The target is TreQ, or possibly one domain of it: MKLINRDNEIVISIATLESVKQALIWEYIDHLDNNILDSKIYDQEAVVVTSDTLQSIKFADTMEDLEEYVNDIGWKLI

The starting binder is a nanobody, numbered sequentially along its chain like the target: DVQLQASGGGSVQAGGSLRLSCVASQNILDFLDVGWYRQVPGSQRERVALIFDGQPMYAGSVEGRFTISRDNAKNSIYLQMNNLKPEDSAVYYCRAMGYNAYWGQGTQVTVSS

Here is the predicted structure of the unmutated complex.
């Protein structure tokens, strides 16, 4: 099973539950860093939503649980 | 407000080691994540290492060479940098994420060949 990004590049050649979790967490935290511009209410809501998503990824028990988050950023498990 | 004070930078030859320290003005367990970023002049700041919910994670370029750790009692995070390369030369910033991103002042790391 491979993790593929939105440009069809291999992110992980042999995907495991933990390796996919770490790749997703890393990517979602990058989104926070690159898209938080100031302390406006919109930015705060984005942080809350992203924080909830990060917790869901952290506590996922199966690769199937992670597939939604993989697909949400345009990535694929194949 | 939240203050982060980074220290431990310096000049070292390639293959050498440095240990960076960062002290937070409040309990570091209150943050979503804490970590280290670096920036070379003219480039964007890049992530080096962070601790998310107790789990350390690393940029691929430093994995196996750098170790992030924390001491909750001292409100401190550390970056042990081993086998340093000239491309590791940068200003290093500690960062904590709560409702906002909080940044420390930079500490310069210079690795000469």
């Amino acid at each position: 099973m491979k993790l593929i990004n939105r440009d069809n590049e291999i992110v992980i050649s042999i995907a495991t539950l933990e390796s996919v979790k770490q790749a997703l967490i890393w990517e979602y935290i990058d989104h926070l860093d690159n898209n938080i511009l100031d302390s406006k209410i919109y930015d705060q809501e984005a942080v809350v939503v992203t924080s909830d998503t990060l917790q869901s990824i952290k506590f996922a028990d199966t690769m199937e649980d992670l597939e939604e988050y993989v697909n949400d950023i345009g990535w694929k498990l194949i | 407000d939240v203050q982060l004070q980074a220290s431990g930078g310096g000049s070292v030859q390639a293959g050498g080691s440095l240990r960076l320290s960062c002290v937070a003005s409040q309990n570091i367990l209150d943050f979503l994540d804490v970590g280290w970023y670096r920036q070379v002049p003219g480039s964007q700041r890049e992530r080096v290492a962070l601790i998310f919910d107790g789990q350390p994670m690393y940029a691929g370029s430093v994995e196996g060479r750098f170790t992030i750790s924390r001491d909750n009692a001292k409100n401190s995070i550390y970056l042990q940098m081993n086998n340093l390369k000239p491309e590791d030369s940068a200003v290093y910033y500690c960062r904590a994420m709560g409702y906002n991103a909080y940044w420390g002042q930079g500490t310069q790391v210079t690795v000469s060949s």

The site is largely helical. The target's I25, W26, I29 and L54 offer hydrophobic surface, which the binder meets mainly with L50, F52, M57 and A59 of CDR2 and L32 of CDR1. Charges flank this patch: the binder's R47 and R95 form salt bridges with the target's D30 and D33 respectively, and its D53 lies against the target's K58.

All structures and effects here come from a prediction model, and no binding was measured.

## Mutant 1: position 32

L32->F is predicted to destabilize the complex. The binder's leucine rests against the target's S51 and L54. With phenylalanine the model finds no reliable placement for the binder, so the ring's contacts are unknown, and the starting design remains the current lead.

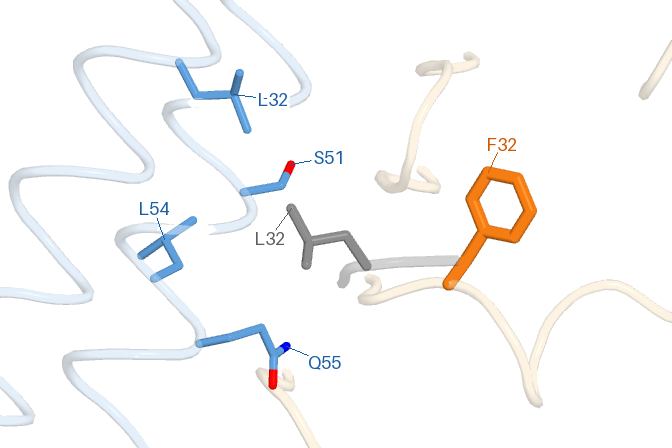
L32->F beside the target's L32, S51, L54 and Q55, with the old side chain gray, the new one orange and target residues blue. In every panel, a dashed line is a polar contact in that particular model; the text goes by what most predictions agree on, which may be fewer bonds.

## Mutant 2: position 50

L50->Q gives a poorer predicted binder, with no dependable docking. The leucine covers the target's W26 and I29, and a polar amide probably makes a poor substitute against these greasy side chains.

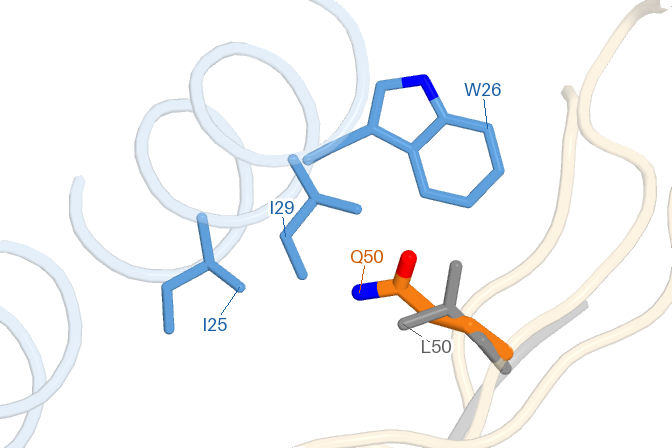
L50->Q with the target's I25, W26 and I29.

## Mutant 3: positions 32, 55 and 99

L32->Y + Q55->I + Y99->T is predicted to destabilize the complex. Besides the leucine's packing, the lead has only glancing contacts here: Q55 with the target's Q22, and Y99 with its V47 and V48. The mutant's arrangement is uncertain, and no single swap can be blamed.

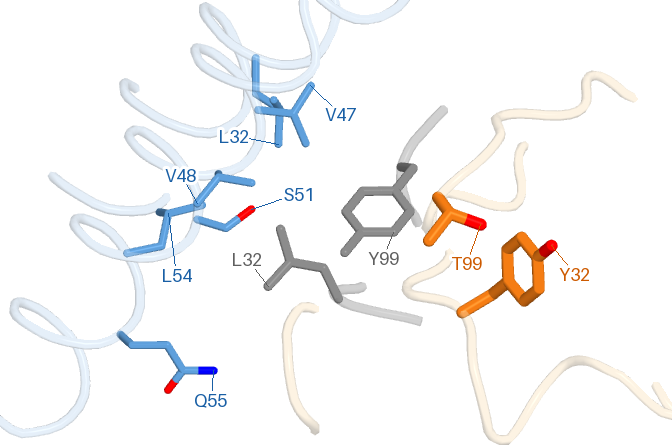
Y99->T and L32->Y with the target's L32, V47, V48, S51, L54 and Q55.

## Mutant 4: position 52

F52->W leaves predicted binding about the same. Both rings lie against the target's I25, I29, L54 and K58, so the larger one fits without finding new partners. The lead keeps phenylalanine.

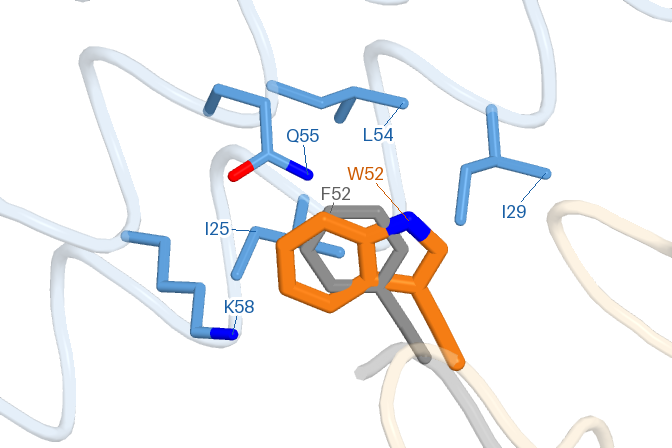
F52->W among the target's I25, I29, L54, Q55 and K58.

## Mutant 5: positions 32, 50 and 53

L32->I + L50->I + D53->E makes little difference to predicted stability and is set aside. The binder's I50 still covers the target's W26 and I29, while I32 trades the target's S51 and L54 for its L32. The longer E53 adds a salt bridge to the target's K58 and a hydrogen bond to its Q55. Gains and losses may cancel.

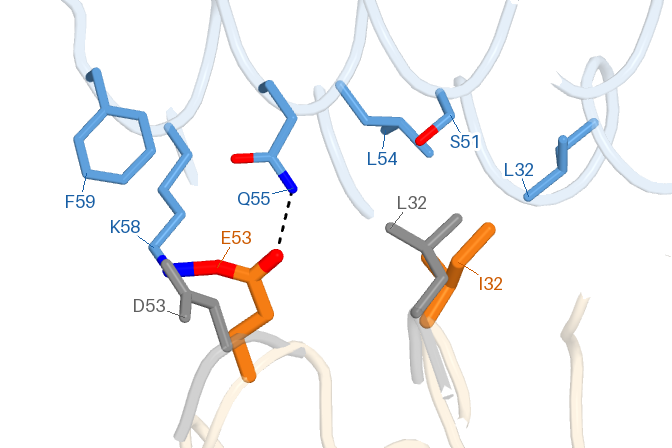
L32->I and D53->E with the target's L32, S51, L54, Q55, K58 and F59.

## Mutant 6: position 52

With F52->L, the design is a poorer predicted binder and cannot be placed with confidence. Since tryptophan is tolerated, spanning the target's surface from I25 to K58 seems to take a broad aromatic ring, beyond mere hydrophobicity.

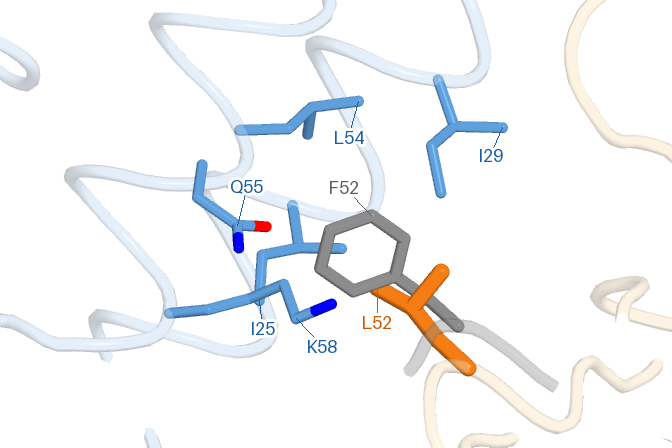
F52->L among the target's I25, I29, L54, Q55 and K58.

## Mutant 7: positions 32, 52, 55 and 97

L32->F + F52->W + Q55->I + M97->R is predicted to stabilize the complex and becomes the current lead. The binder's F32 moves to the target's V47, where Y99 now also settles. W52 keeps the old ring's partners and adds the target's Q55. I55 has no lasting contact, and R97 retains the target's L32 but lets go of I36. Alone, F32 was harmful and W52 neutral, so the gain depends on the other swaps or on the combination.

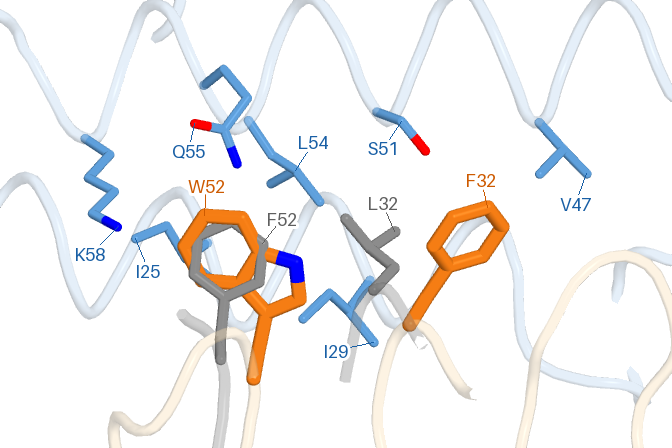
F52->W and L32->F with the target's I25, I29, V47, S51, L54, Q55 and K58.

## Mutant 8: positions 57 to 59 and 95

M57->V + Y58->V + A59->M + R95->Y is a far poorer predicted binder, without a credible docked structure. In the lead, M57, A59 and, lightly, Y58 touch the target's W26, while R95 grazes its D33. Reshaping the cover over W26 or removing the positive charge could each be costly.

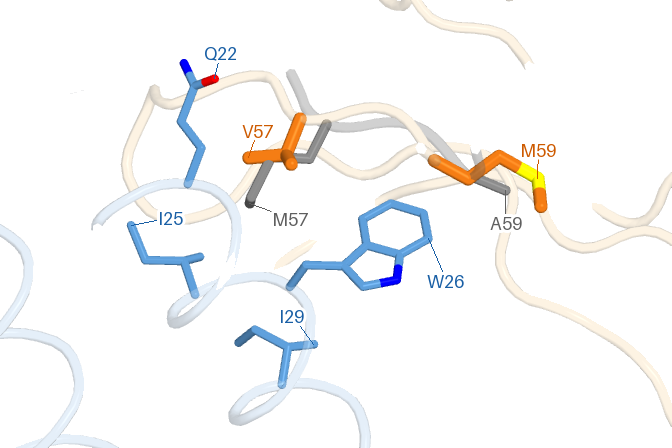
M57->V and A59->M with the target's Q22, I25, W26 and I29.

## Mutant 9: positions 50, 55, 95 and 99

L50->G + I55->V + R95->K + Y99->R is predicted to destabilize the complex severely, leaving the binder's placement unresolved. Glycine removes the side chain covering the target's W26 and I29. Arginine replaces a tyrosine that lies along the target's Y42, Q44, V47 and V48. Either loss could matter, and the milder swaps cannot be judged separately.

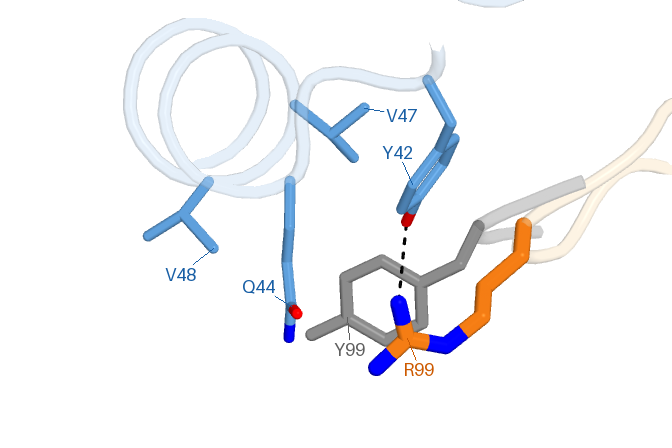
Y99->R with the target's Y42, Q44, V47 and V48.

## Mutant 10: position 33

D33->Y yields a better predicted binder and takes over as the current lead. The binder's aspartate only brushed the target's I29. Tyrosine presses against both I29 and the target's D33, hydrogen-bonding to the latter, and removing a negative charge near that acid probably helps too. The binder's F32 gains the target's L32 and L54, although R97 loses the target's L32 and Y99 loses its V48.

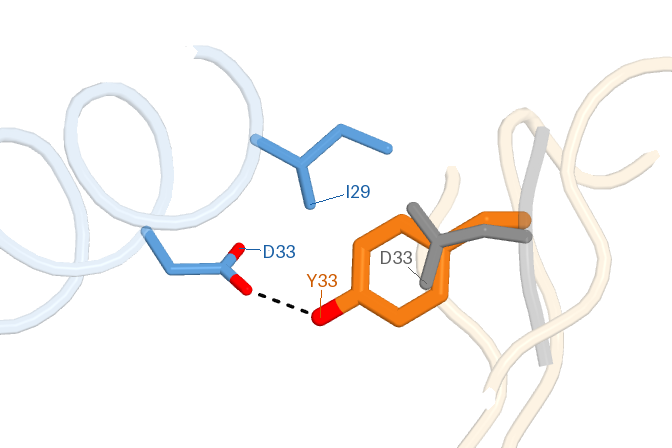
D33->Y with the target's I29 and D33.

## Mutant 11: position 98

G98->P is predicted to destabilize the complex. Glycine skims the target's Y42 and V47, whereas proline makes no steady contact, and the neighboring Y99 loses the target's Q44. Proline's constrained backbone may reposition CDR3.

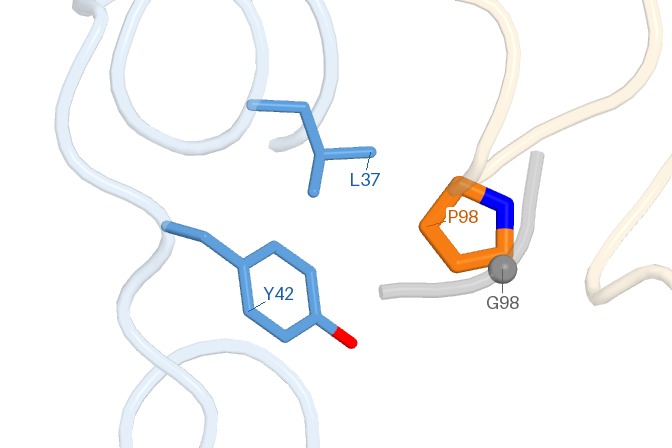
G98->P near the target's L37 and Y42.

## Mutant 12: positions 50, 98 and 99

L50->H + G98->L + Y99->A makes a much poorer predicted binder. H50 still meets the target's W26 and I29, but is more polar, and L98 finds no steady partner. A99 only grazes the target's D43, giving up tyrosine's packing on Y42, Q44 and V47. The binder's R97 also loses its salt bridge to the target's D33. Small packing gains by the binder's R47 and M57 do not appear to compensate.

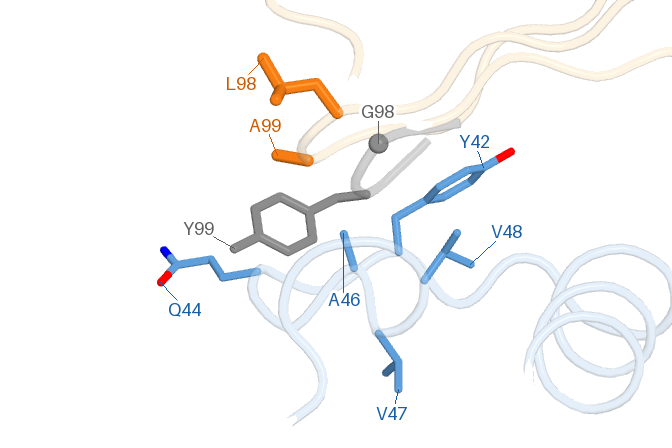
Y99->A and G98->L with the target's Y42, Q44, A46, V47 and V48.

## Mutant 13: position 95

R95->S is predicted to weaken the complex. Short, neutral serine cannot replace arginine's salt bridge to the target's D33, and the binder's F32 also slips off the target's L32 and L54. This single swap suggests that the charge pair helps seat the binder.

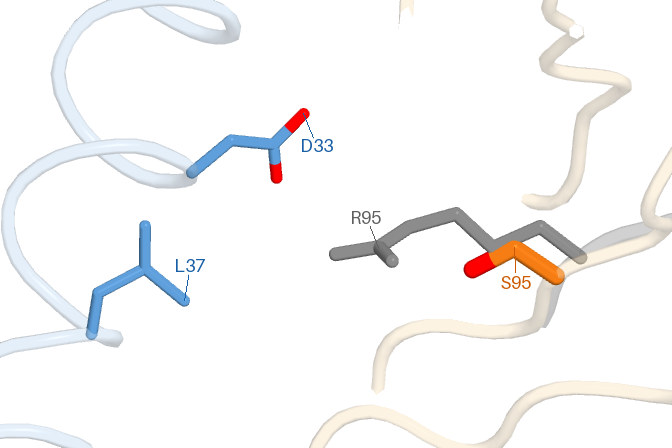
R95->S with the target's D33 and L37.

## Mutant 14: positions 33 and 97 to 99

Y33->F + R97->H + G98->I + Y99->Q is predicted to destabilize the complex greatly. F33 keeps its packing and reaches the target's L37, but lacks the hydroxyl that bonded to the target's D33. H97 also shifts to L37, giving up the salt bridge to that same acid. I98 has no firm contact, and Q99 retains only the target's Y42. These losses seem to outweigh a new bridge from the binder's R95 to the target's D38.

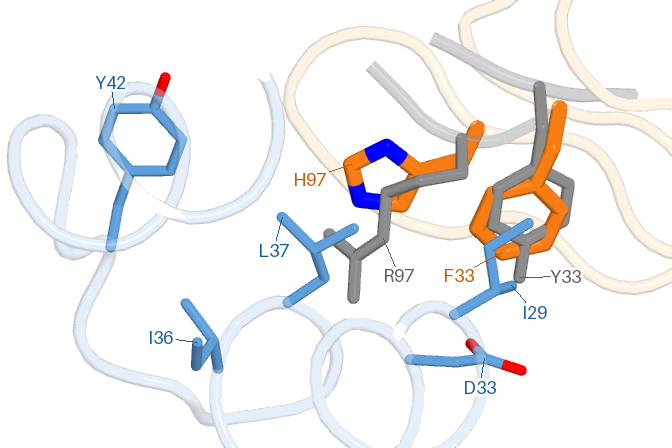
Y33->F and R97->H with the target's I29, D33, I36, L37 and Y42.

## Mutant 15: position 101

A101->I produces a better predicted binder, which becomes the current lead. Alanine has no steady partner, while isoleucine just reaches the target's I36, and the binder's R97 regains the target's L32. So light a touch suggests that part of the benefit is indirect, perhaps through the shape of CDR3.

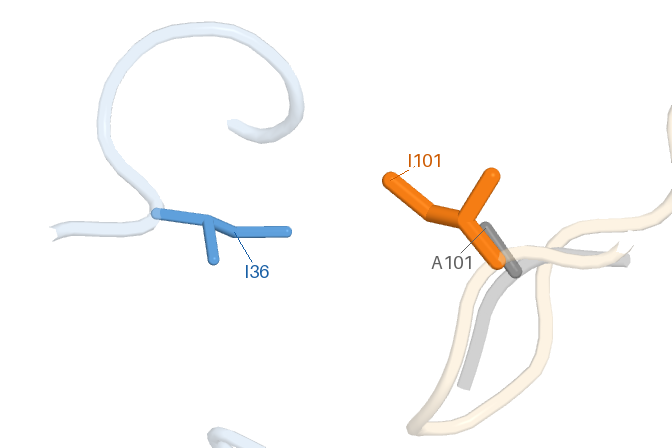
A101->I beside the target's I36.

## Mutant 16: position 57

M57->H is predicted to destabilize the complex sharply. Histidine still touches the target's I25 and W26 and even adds a hydrogen bond to Q22, but the binder's F32 loses the target's T50 and Y99 loses its V47. A rigid, polar ring may suit this patch less well than flexible methionine, shifting the whole binder.

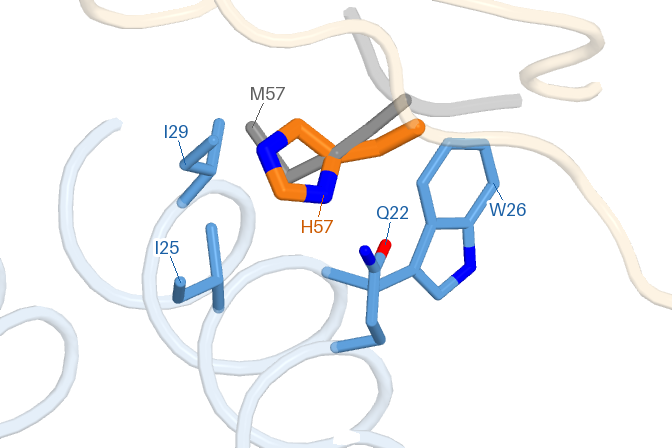
M57->H with the target's Q22, I25, W26 and I29.

## Mutant 17: position 100

N100->R is about as good a predicted binder as the current lead, which stays. Asparagine brushes the target's K40, and arginine instead leans on its Y42. An extra contact at the edge need not improve a design.

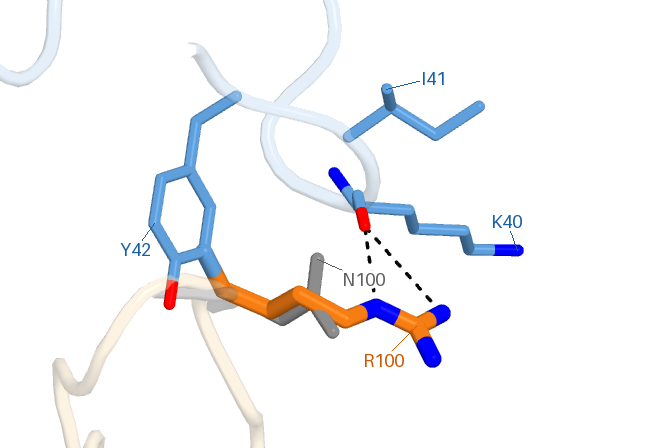
N100->R with the target's K40, I41 and Y42.

## Mutant 18: positions 28, 58 and 98

I28->V + Y58->V + G98->L is predicted to stabilize the complex and is carried forward. Position 28 stays clear of the target, 58 still grazes the target's W26, and 98 still grazes its V47. The binder's R47 even loses its salt bridge to the target's D30, so the contacts do not explain the gain. V58 and L98 both appeared in earlier losing mutants, a reminder that a failed combination does not condemn each member.

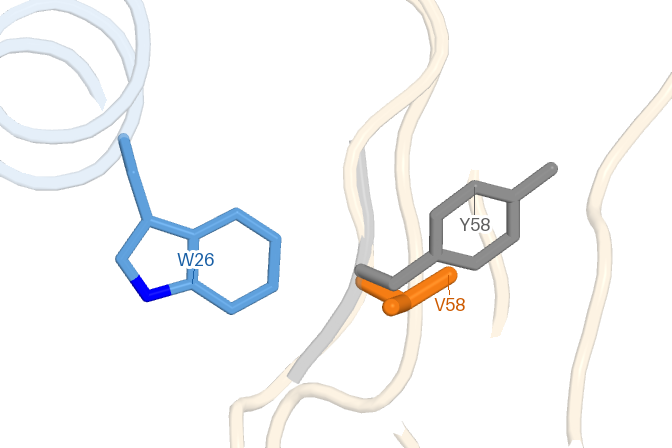
Y58->V beside the target's W26.

## What TreQ asks of a binder

The best design overall, a far better predicted binder than the start, has a confidently modelled interface: DVQLQASGGGSVQAGGSLRLSCVASQNVLDFFYVGWYRQVPGSQRERVALIWDGIPMVAGSVEGRFTISRDNAKNSIYLQMNNLKPEDSAVYYCRARLYNIYWGQGTQVTVSS

It carries I28->V + L32->F + D33->Y + F52->W + Q55->I + Y58->V + M97->R + G98->L + A101->I.

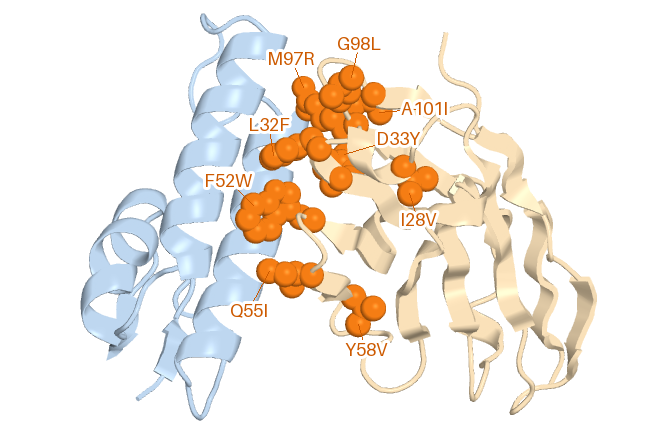
The final complex, with the target pale blue, the binder pale orange and side chains that differ from the start as orange spheres.

The predictions favor hydrophobic cover for the target's I25, W26 and I29: leucine or perhaps isoleucine at binder position 50, methionine at 57, and an aromatic ring at 52 that also reaches the target's L54 and K58. The binder's A59 and R47, never tested alone, also sit against W26.

Around the target's D33, they favor a hydrogen-bonding tyrosine at binder position 33 and arginine at 95, joined by R97, whose own contribution is not isolated. The binder's acidic D53 pairs with the target's K58. Near the target's V47, the binder's F32 and Y99 supply aromatic packing, though F32 succeeds only alongside other swaps. Isoleucine is preferred to alanine at 101.

The predictions argue against polar side chains at binder positions 50 and 57, leucine at 52, serine at 95 and proline at 98. Every mutant replacing Y99 also fares worse, although each carries other swaps.